Shaping a minibinder against the chemotaxis protein CheW

How can a small helical protein grip a surface made mostly of strands and loops? This site on CheW from Eubacteriales mixes nonpolar side chains with charged ones and with polar backbone groups, and any polar group that a binder covers has to give up some of its water. All structures and outcomes here are computed, so a change in binding is a prediction and not a measurement.

The target sequence is: MTGKVLTFYLGGLLFGLDIVAVKEIQRNIEYTPVPDSPAHIVGLFNMRGQVVTLLDLAYLLNNEKEPEKGRTVCIVLKPKADAPDHIGFLIERTGSVVDIHDDISEGPPANMSGELTRFVKEVVKLNEELLMVIDSEVIFEQ

The starting binder, 93 residues long, is: MRRLPLREFRRRARDDFQTAHGMVEAAIVLGFDEFFDDLREGTMEVARELIEGYGEEVPPEELARYKEYFEMAKKVENLEQALRVLERIKRSQ

Predicted structure:
């Protein structure tokens, strides 16, 4: 893609989303766990009267069994037009907003794990890090 | 609540400043102003915590940097100023 990407860290790795998919970023959030929910559901967060379902993206990408304690920063996605559910996910921290172009972008490597391959649509080599750009549509399918 | 070890506090402070920087960048692109007060107050609180909780344990130049961070954050009135402050903090970390 060509455009602005909001970058963020999970498991020490750098990921990104097309910034047009982002509704907002919230920090110091308080969420309520949901009893007997699927493992990738962290809980519910009340955002100004709107219930946001928080996903454990780190679990989905790396199959971690326990969420890291102290994660209180979330990215909330713009809701899809025909599905008004608010979806968000916890991150360790944001990175920068970066401009990317198709000419510096490649498809995911052939040896990427099956779970990452489901989420990562392209990879961008930055000076010091590999940026893995996530397809936000896959997040909604969870 | 017990105080974090200094090494852990430093790591969290760097992460918090980086998150604030990314949030300001995103807010500028997305056209949000409503998180500005929270961003300013959060940056001030991290700086206050080092000054008041760790001030006697850190090198004088580190304490002076965090005092500067507090004063810069306190003066911020808009997102563009917030970005400049957080970029300066990033360079000095």
């Amino acid at each position: 893609m060509t455009g602005k990407v909001l970058t963020f860290y999970l498991g020490g790795l750098l990921f990104g989303l097309d910034i047009v998919a982002v509704k907002e970023i919230q920090r110091n959030i308080e969420y309520t766990p949901v009893p007997d929910s699927p493992a990738h559901i962290v809980g519910l967060f009340n955002m100004r009267g709107q219930v946001v379902t928080l996903l454990d993206l780190a679990y989905l990408l790396n199959n971690e069994k326990e969420p890291e304690k102290g994660r209180t920063v979330c990215i909330v996605l713009k809701p899809k037009a025909d599905a008004p559910d608010h979806i968000g996910f916890l991150i360790e921290r944001t990175g920068s907003v970066v401009d990317i172009h198709d000419d510096i972008s490649e498809g995911p490597p052939a040896n990427m794990s099956g779970e990452l391959t489901r989420f990562v649509k392209e990879v961008v080599k930055l000076n010091e890090e590999l940026l893995m750009v996530i397809d936000s549509e896959v997040i909604f399918e969870q | 609540m017990r105080r974090l070890p200094l090494r852990e506090f430093r790591r969290r402070a760097r992460d918090d400043f980086q998150t604030a920087h990314g949030m300001v960048e995103a807010a500028i692109v997305l056209g949000f102003d409503e998180f500005f007060d929270d961003l300013r107050e959060g940056t001030m609180e991290v700086a206050r915590e080092l000054i008041e909780g760790y001030g006697e344990e850190v090198p004088p130049e580190e304490l002076a940097r965090y005092k500067e961070y507090f004063e810069m954050a306190k003066k911020v009135e808009n997102l563009e100023q917030a970005l400049r402050v957080l970029e300066r903090i990033k360079r000095s970390q």

Each round makes a substitution in the working design, the best-ranked binder so far, and is compared with it.

What does F32K do in a loop of the binder? It is predicted to strengthen binding greatly, and it is carried forward. The phenylalanine lies against target E24, whereas the lysine only brushes target K23 and E24. A positive side chain plausibly suits an acidic neighbour better than an aromatic ring does, though such light contacts do not explain the size of the gain.

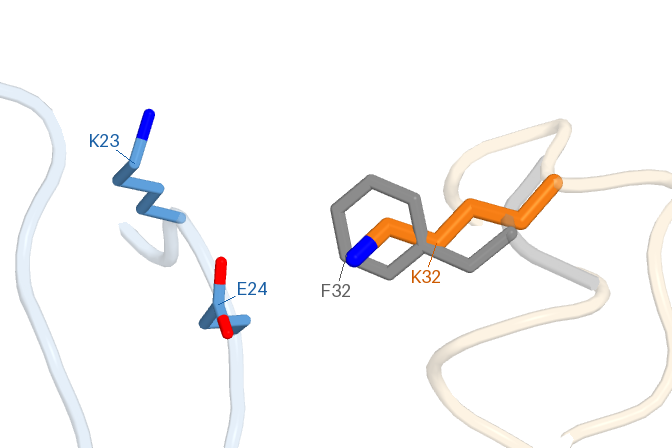
F32K beside target K23 and E24, with the old side chain gray, the new one orange and target residues blue. These views use one predicted model apiece and draw its polar contacts as dashes; the text goes by what most predictions agree on, which may be fewer bonds.

How does D15K, a charge reversal in helix 1, fare? Computed binding goes down sharply, so D15 stays. The aspartate rests against target R93 and forms a salt bridge with it. Lysine keeps the contact but brings like charges together, the likely cause of the drop. New salt bridges elsewhere, from binder D16 to target R71 and binder D38 to target R27, do not compensate.

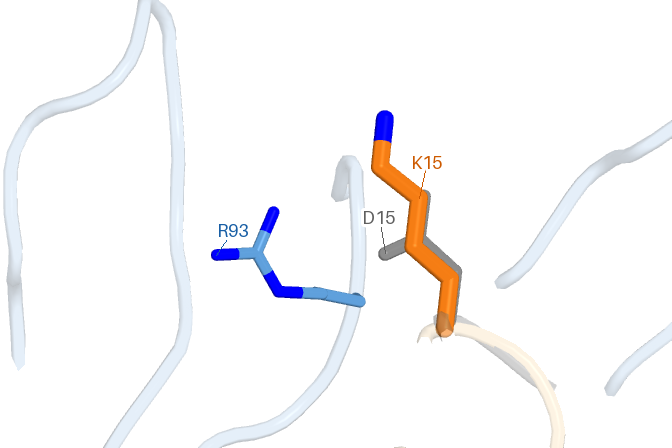
D15K next to target R93.

What follows from G22L in helix 1? The variant ranks far lower and is set aside. Glycine grazes target I25, T94 and G95, while leucine presses against L6, I25, T94 and S96. Meanwhile binder D15 and Q18 lose their polar links to target R93, which suggests that the added bulk shifts the helix out of place.

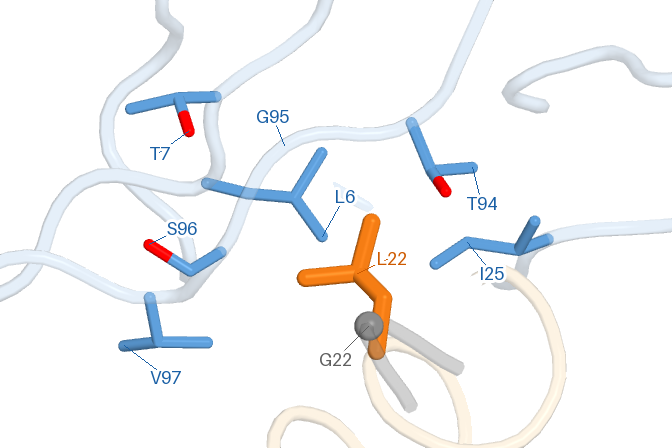
G22L among target L6, T7, I25, T94, G95, S96 and V97.

What about E25F, further along that helix? It scores far below the working design. Glutamate lies against target S96 and V97 and hydrogen bonds to the V97 backbone. Phenylalanine keeps only the contact with V97, and the missing polar link to the strand probably accounts for much of the loss.

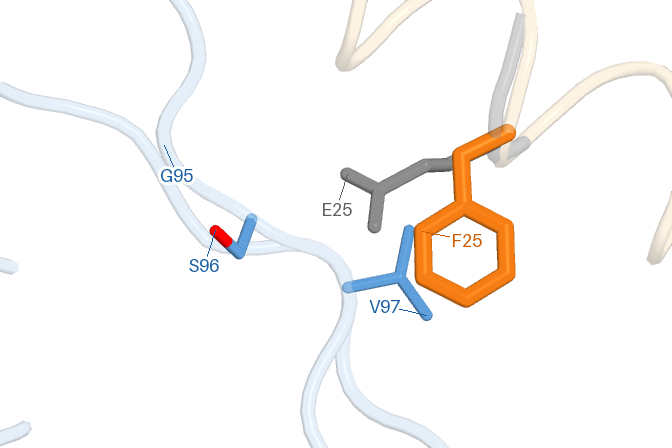
E25F alongside target G95, S96 and V97.

How does the binder respond to V29K in helix 1? Predicted binding weakens greatly, and valine remains. V29 nestles against target K4 and I19, but the lysine variant cannot be placed reliably on the target, so its contacts are unknown. A positive charge may be unwelcome between another lysine and a nonpolar side chain.

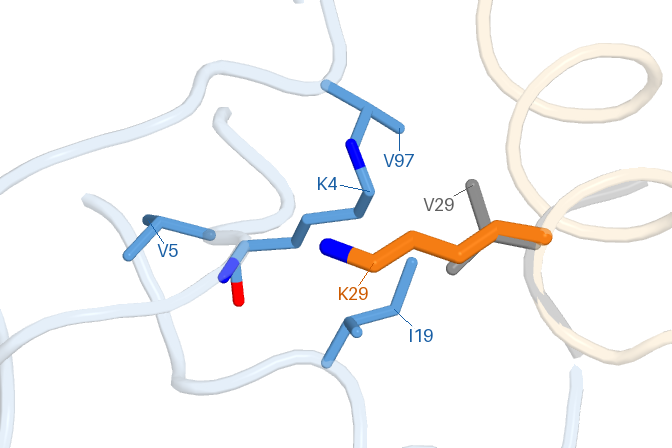
V29K laid onto the earlier design's pose, near target K4, V5, I19 and V97.

What is the effect of T43L in helix 2? It ranks lower and is not kept. Neither threonine nor leucine touches the target consistently, so the contacts do not explain this result.

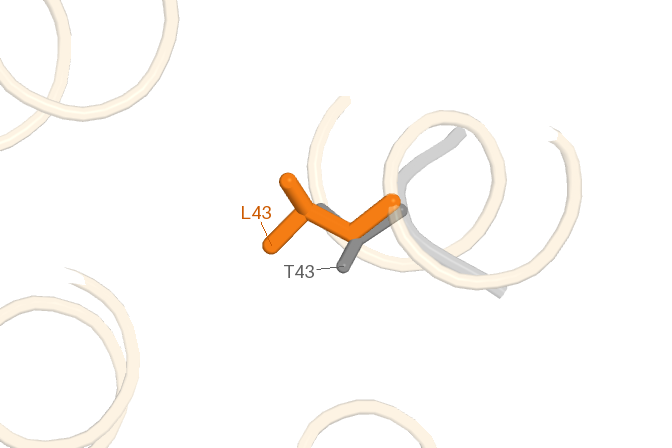
T43L, with no target residue close enough to be drawn.

Where does E25L rank? It falls far below the working design. Leucine still touches target V97 but gives up glutamate's contact with S96 and its hydrogen bond to the V97 backbone. Binder Q18 also leaves target R93, as it does with E25F. The shared pattern suggests that the difficulty is not peculiar to an aromatic ring.

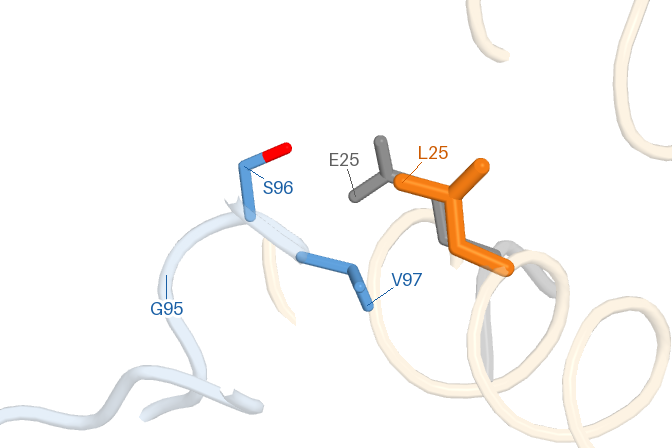
E25L beside target G95, S96 and V97.

And E25V, with its shorter side chain? Computed binding again goes down steeply, so the substitution is dropped. Of glutamate's contacts, valine retains only the nonpolar one with target V97, and binder Q18 loses its hold on target R93. Reducing the size evidently does not make up for the absent backbone hydrogen bond.

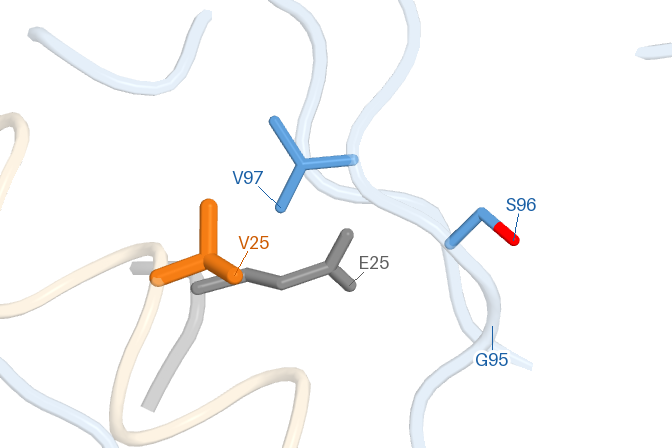
E25V near target G95, S96 and V97.

What happens with E25Q? It scores above the working design and takes its place. Glutamine preserves the contacts with target S96 and V97, including the backbone hydrogen bond. A neutral amide can both donate and accept such bonds, and may cost less to bury than a carboxylate. Elsewhere, binder R11 gains a salt bridge to target E68, while binder Q18 loses a hydrogen bond to the backbone of target T94.

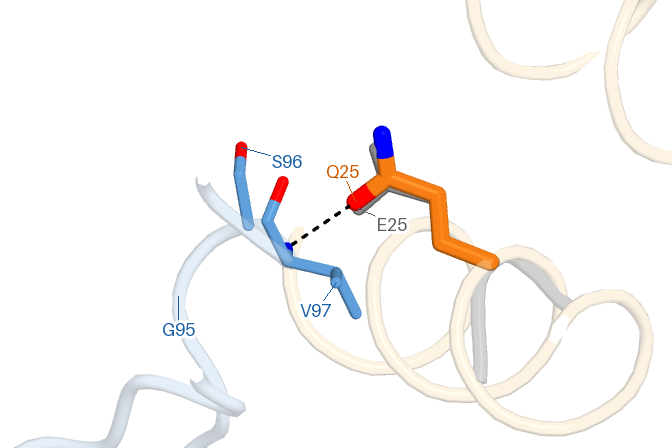
E25Q with target G95, S96 and V97.

Back in the loop, what does K32T do? It is predicted to weaken binding greatly, so lysine stays. In the current working design, K32 hydrogen bonds to the backbone of target K23 and forms a salt bridge with target E24. Threonine makes no lasting contact. Taken with the phenylalanine result, this suggests that the position benefits from lysine's reach and positive charge.

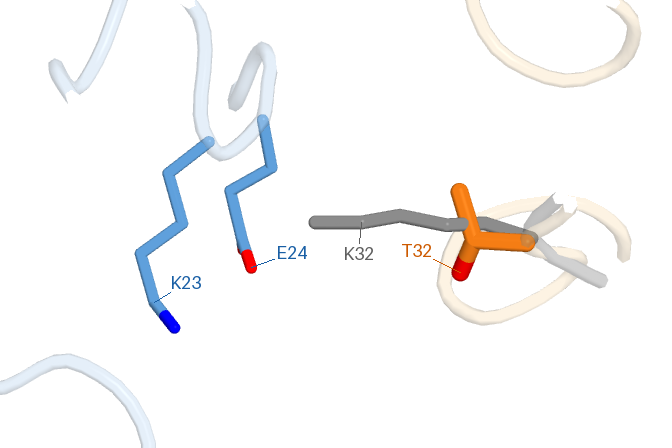
K32T by target K23 and E24.

How does A20L in helix 1 compare? Computed binding goes up, and leucine joins the working design. Alanine hardly reaches target R27, whereas leucine lies against it, plausibly covering the arginine's hydrocarbon stem. Binder D16 switches its salt bridge from target R71 to R27, and binder T19 trades target V73 for R27. Binder Q18 regains its bond to target T94, although the bridge to target E68 is lost.

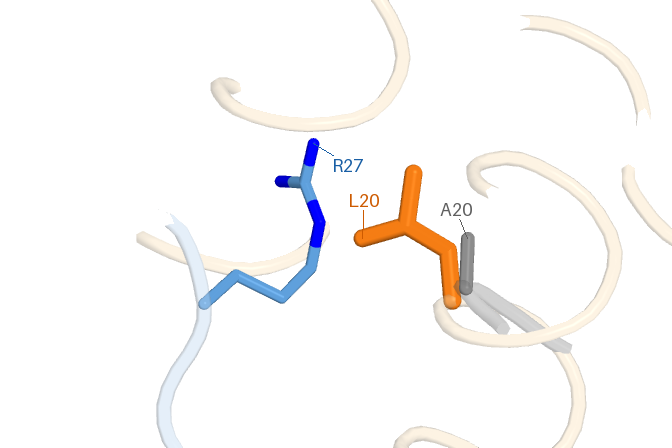
A20L next to target R27.

What comes of G42E in helix 2? Predicted binding is essentially unchanged, and the working design keeps glycine. G42 only skims target R27, while glutamate forms a salt bridge with it. That arginine already pairs with binder D16 in the working design, so another acidic partner may add little.

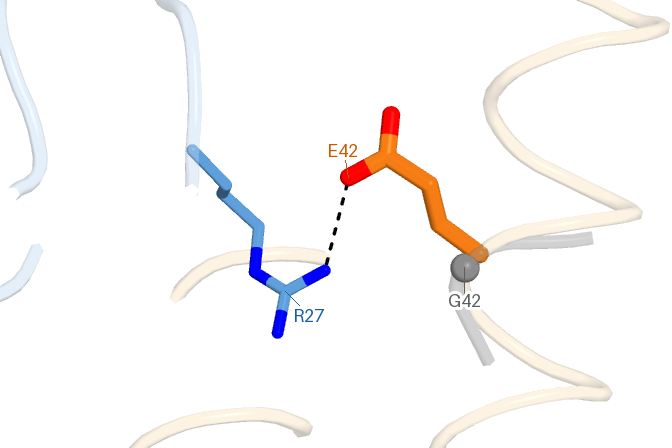
G42E beside target R27.

What does G22P do to the ranking? The variant lands far lower and is discarded. Glycine sits lightly against target L6, T94, G95 and V97, and with proline no dependable bound arrangement emerges. Proline can distort a helix, but since leucine also does poorly, the simplest shared reading is that there is little room here.

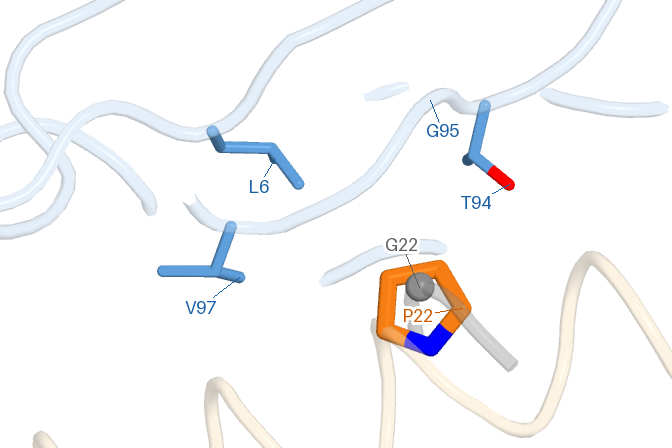
G22P among target L6, T94, G95 and V97.

How does Q18R in helix 1 turn out? It scores below the working design, which retains glutamine. Q18 hydrogen bonds with target T94, including its backbone, whereas arginine makes only glancing contact there. Losing those bonds is the likely cost.

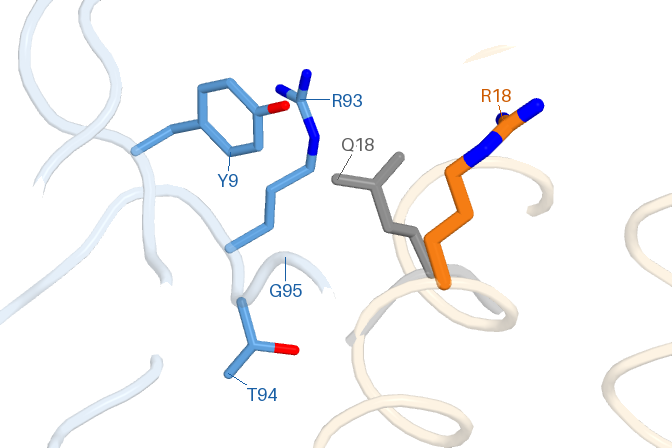
Q18R near target Y9, R93, T94 and G95.

What is the outcome of Q25I? Computed binding drops sharply, and Q25 stays. Isoleucine touches target V97 but lacks glutamine's contact with S96 and its hydrogen bond to the V97 backbone. Every nonpolar residue tried here shares this deficit, which points to a need for a polar tip.

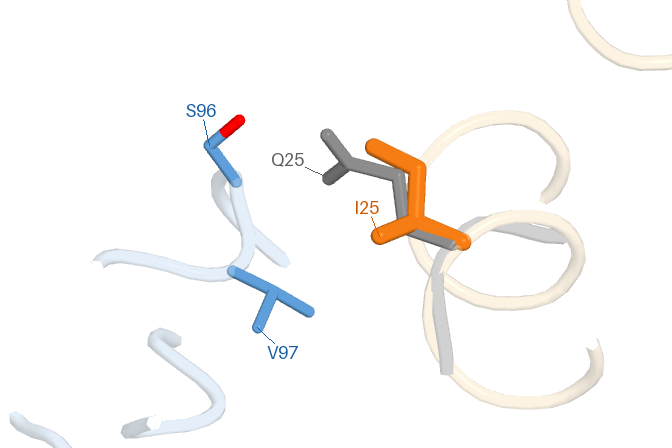
Q25I alongside target S96 and V97.

What about T19N, exchanging one small polar residue for another in helix 1? It ranks far lower and is not adopted. Threonine leans on target R27 and hydrogen bonds with T94. Asparagine keeps only part of that bonding and lies against target R93 instead, while binder D15 loses its salt bridge to R93. The new side chain may be disrupting its neighbour's pairing.

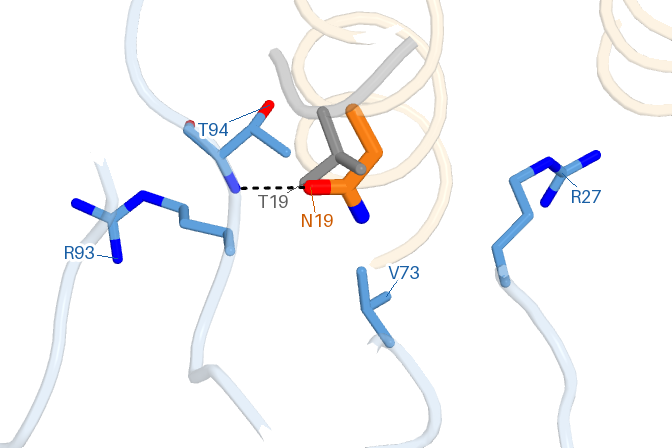
T19N amid target R27, V73, R93 and T94.

What does D15I bring? It is predicted to weaken binding, so aspartate remains. Isoleucine still rests against target R93 but cannot form the salt bridge, and binder T19 loses a hydrogen bond to the backbone of target T94. The penalty is milder than with lysine in the earlier round, consistent with removing an attraction without adding a repulsion.

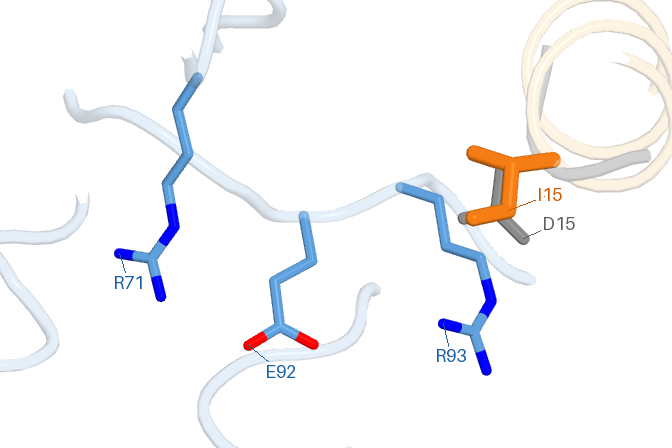
D15I with target R71, E92 and R93.

The best design overall carries A20L/E25Q/F32K. It ranks far above the start, and its interface is predicted with confidence.

Its sequence is: MRRLPLREFRRRARDDFQTLHGMVQAAIVLGKDEFFDDLREGTMEVARELIEGYGEEVPPEELARYKEYFEMAKKVENLEQALRVLERIKRSQ

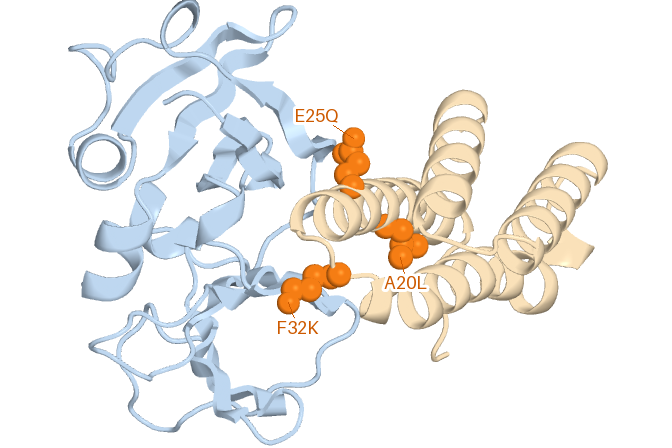
The whole final complex, with the target pale blue, the binder pale orange and the side chains that differ from the start as orange spheres.

The predictions favor a binder whose first helix lies close to target residues T94 to V97 and hydrogen bonds with their backbone. Binder Q18, T19 and Q25 supply those bonds, with an amide preferred to an acid at 25, and G22 appears to allow the close approach. Complementary charges flank this stretch: an aspartate at binder position 15 for target R93, and a lysine at 32 for target E24. Leucine at 20 is favored over alanine against target R27, and valine suits position 29, by target K4 and I19. Binder M23, L30 and F35 add further contacts but are not varied here.

The predictions disfavor nonpolar residues at binder position 25, leucine or proline at 22, lysine at 15 or 29, and replacements that give up the polar links of 15, 18, 19 or 32. Position 43 is better left as threonine than changed to leucine, despite having no consistent contact with the target, and an extra salt bridge from position 42 brings no clear computed gain.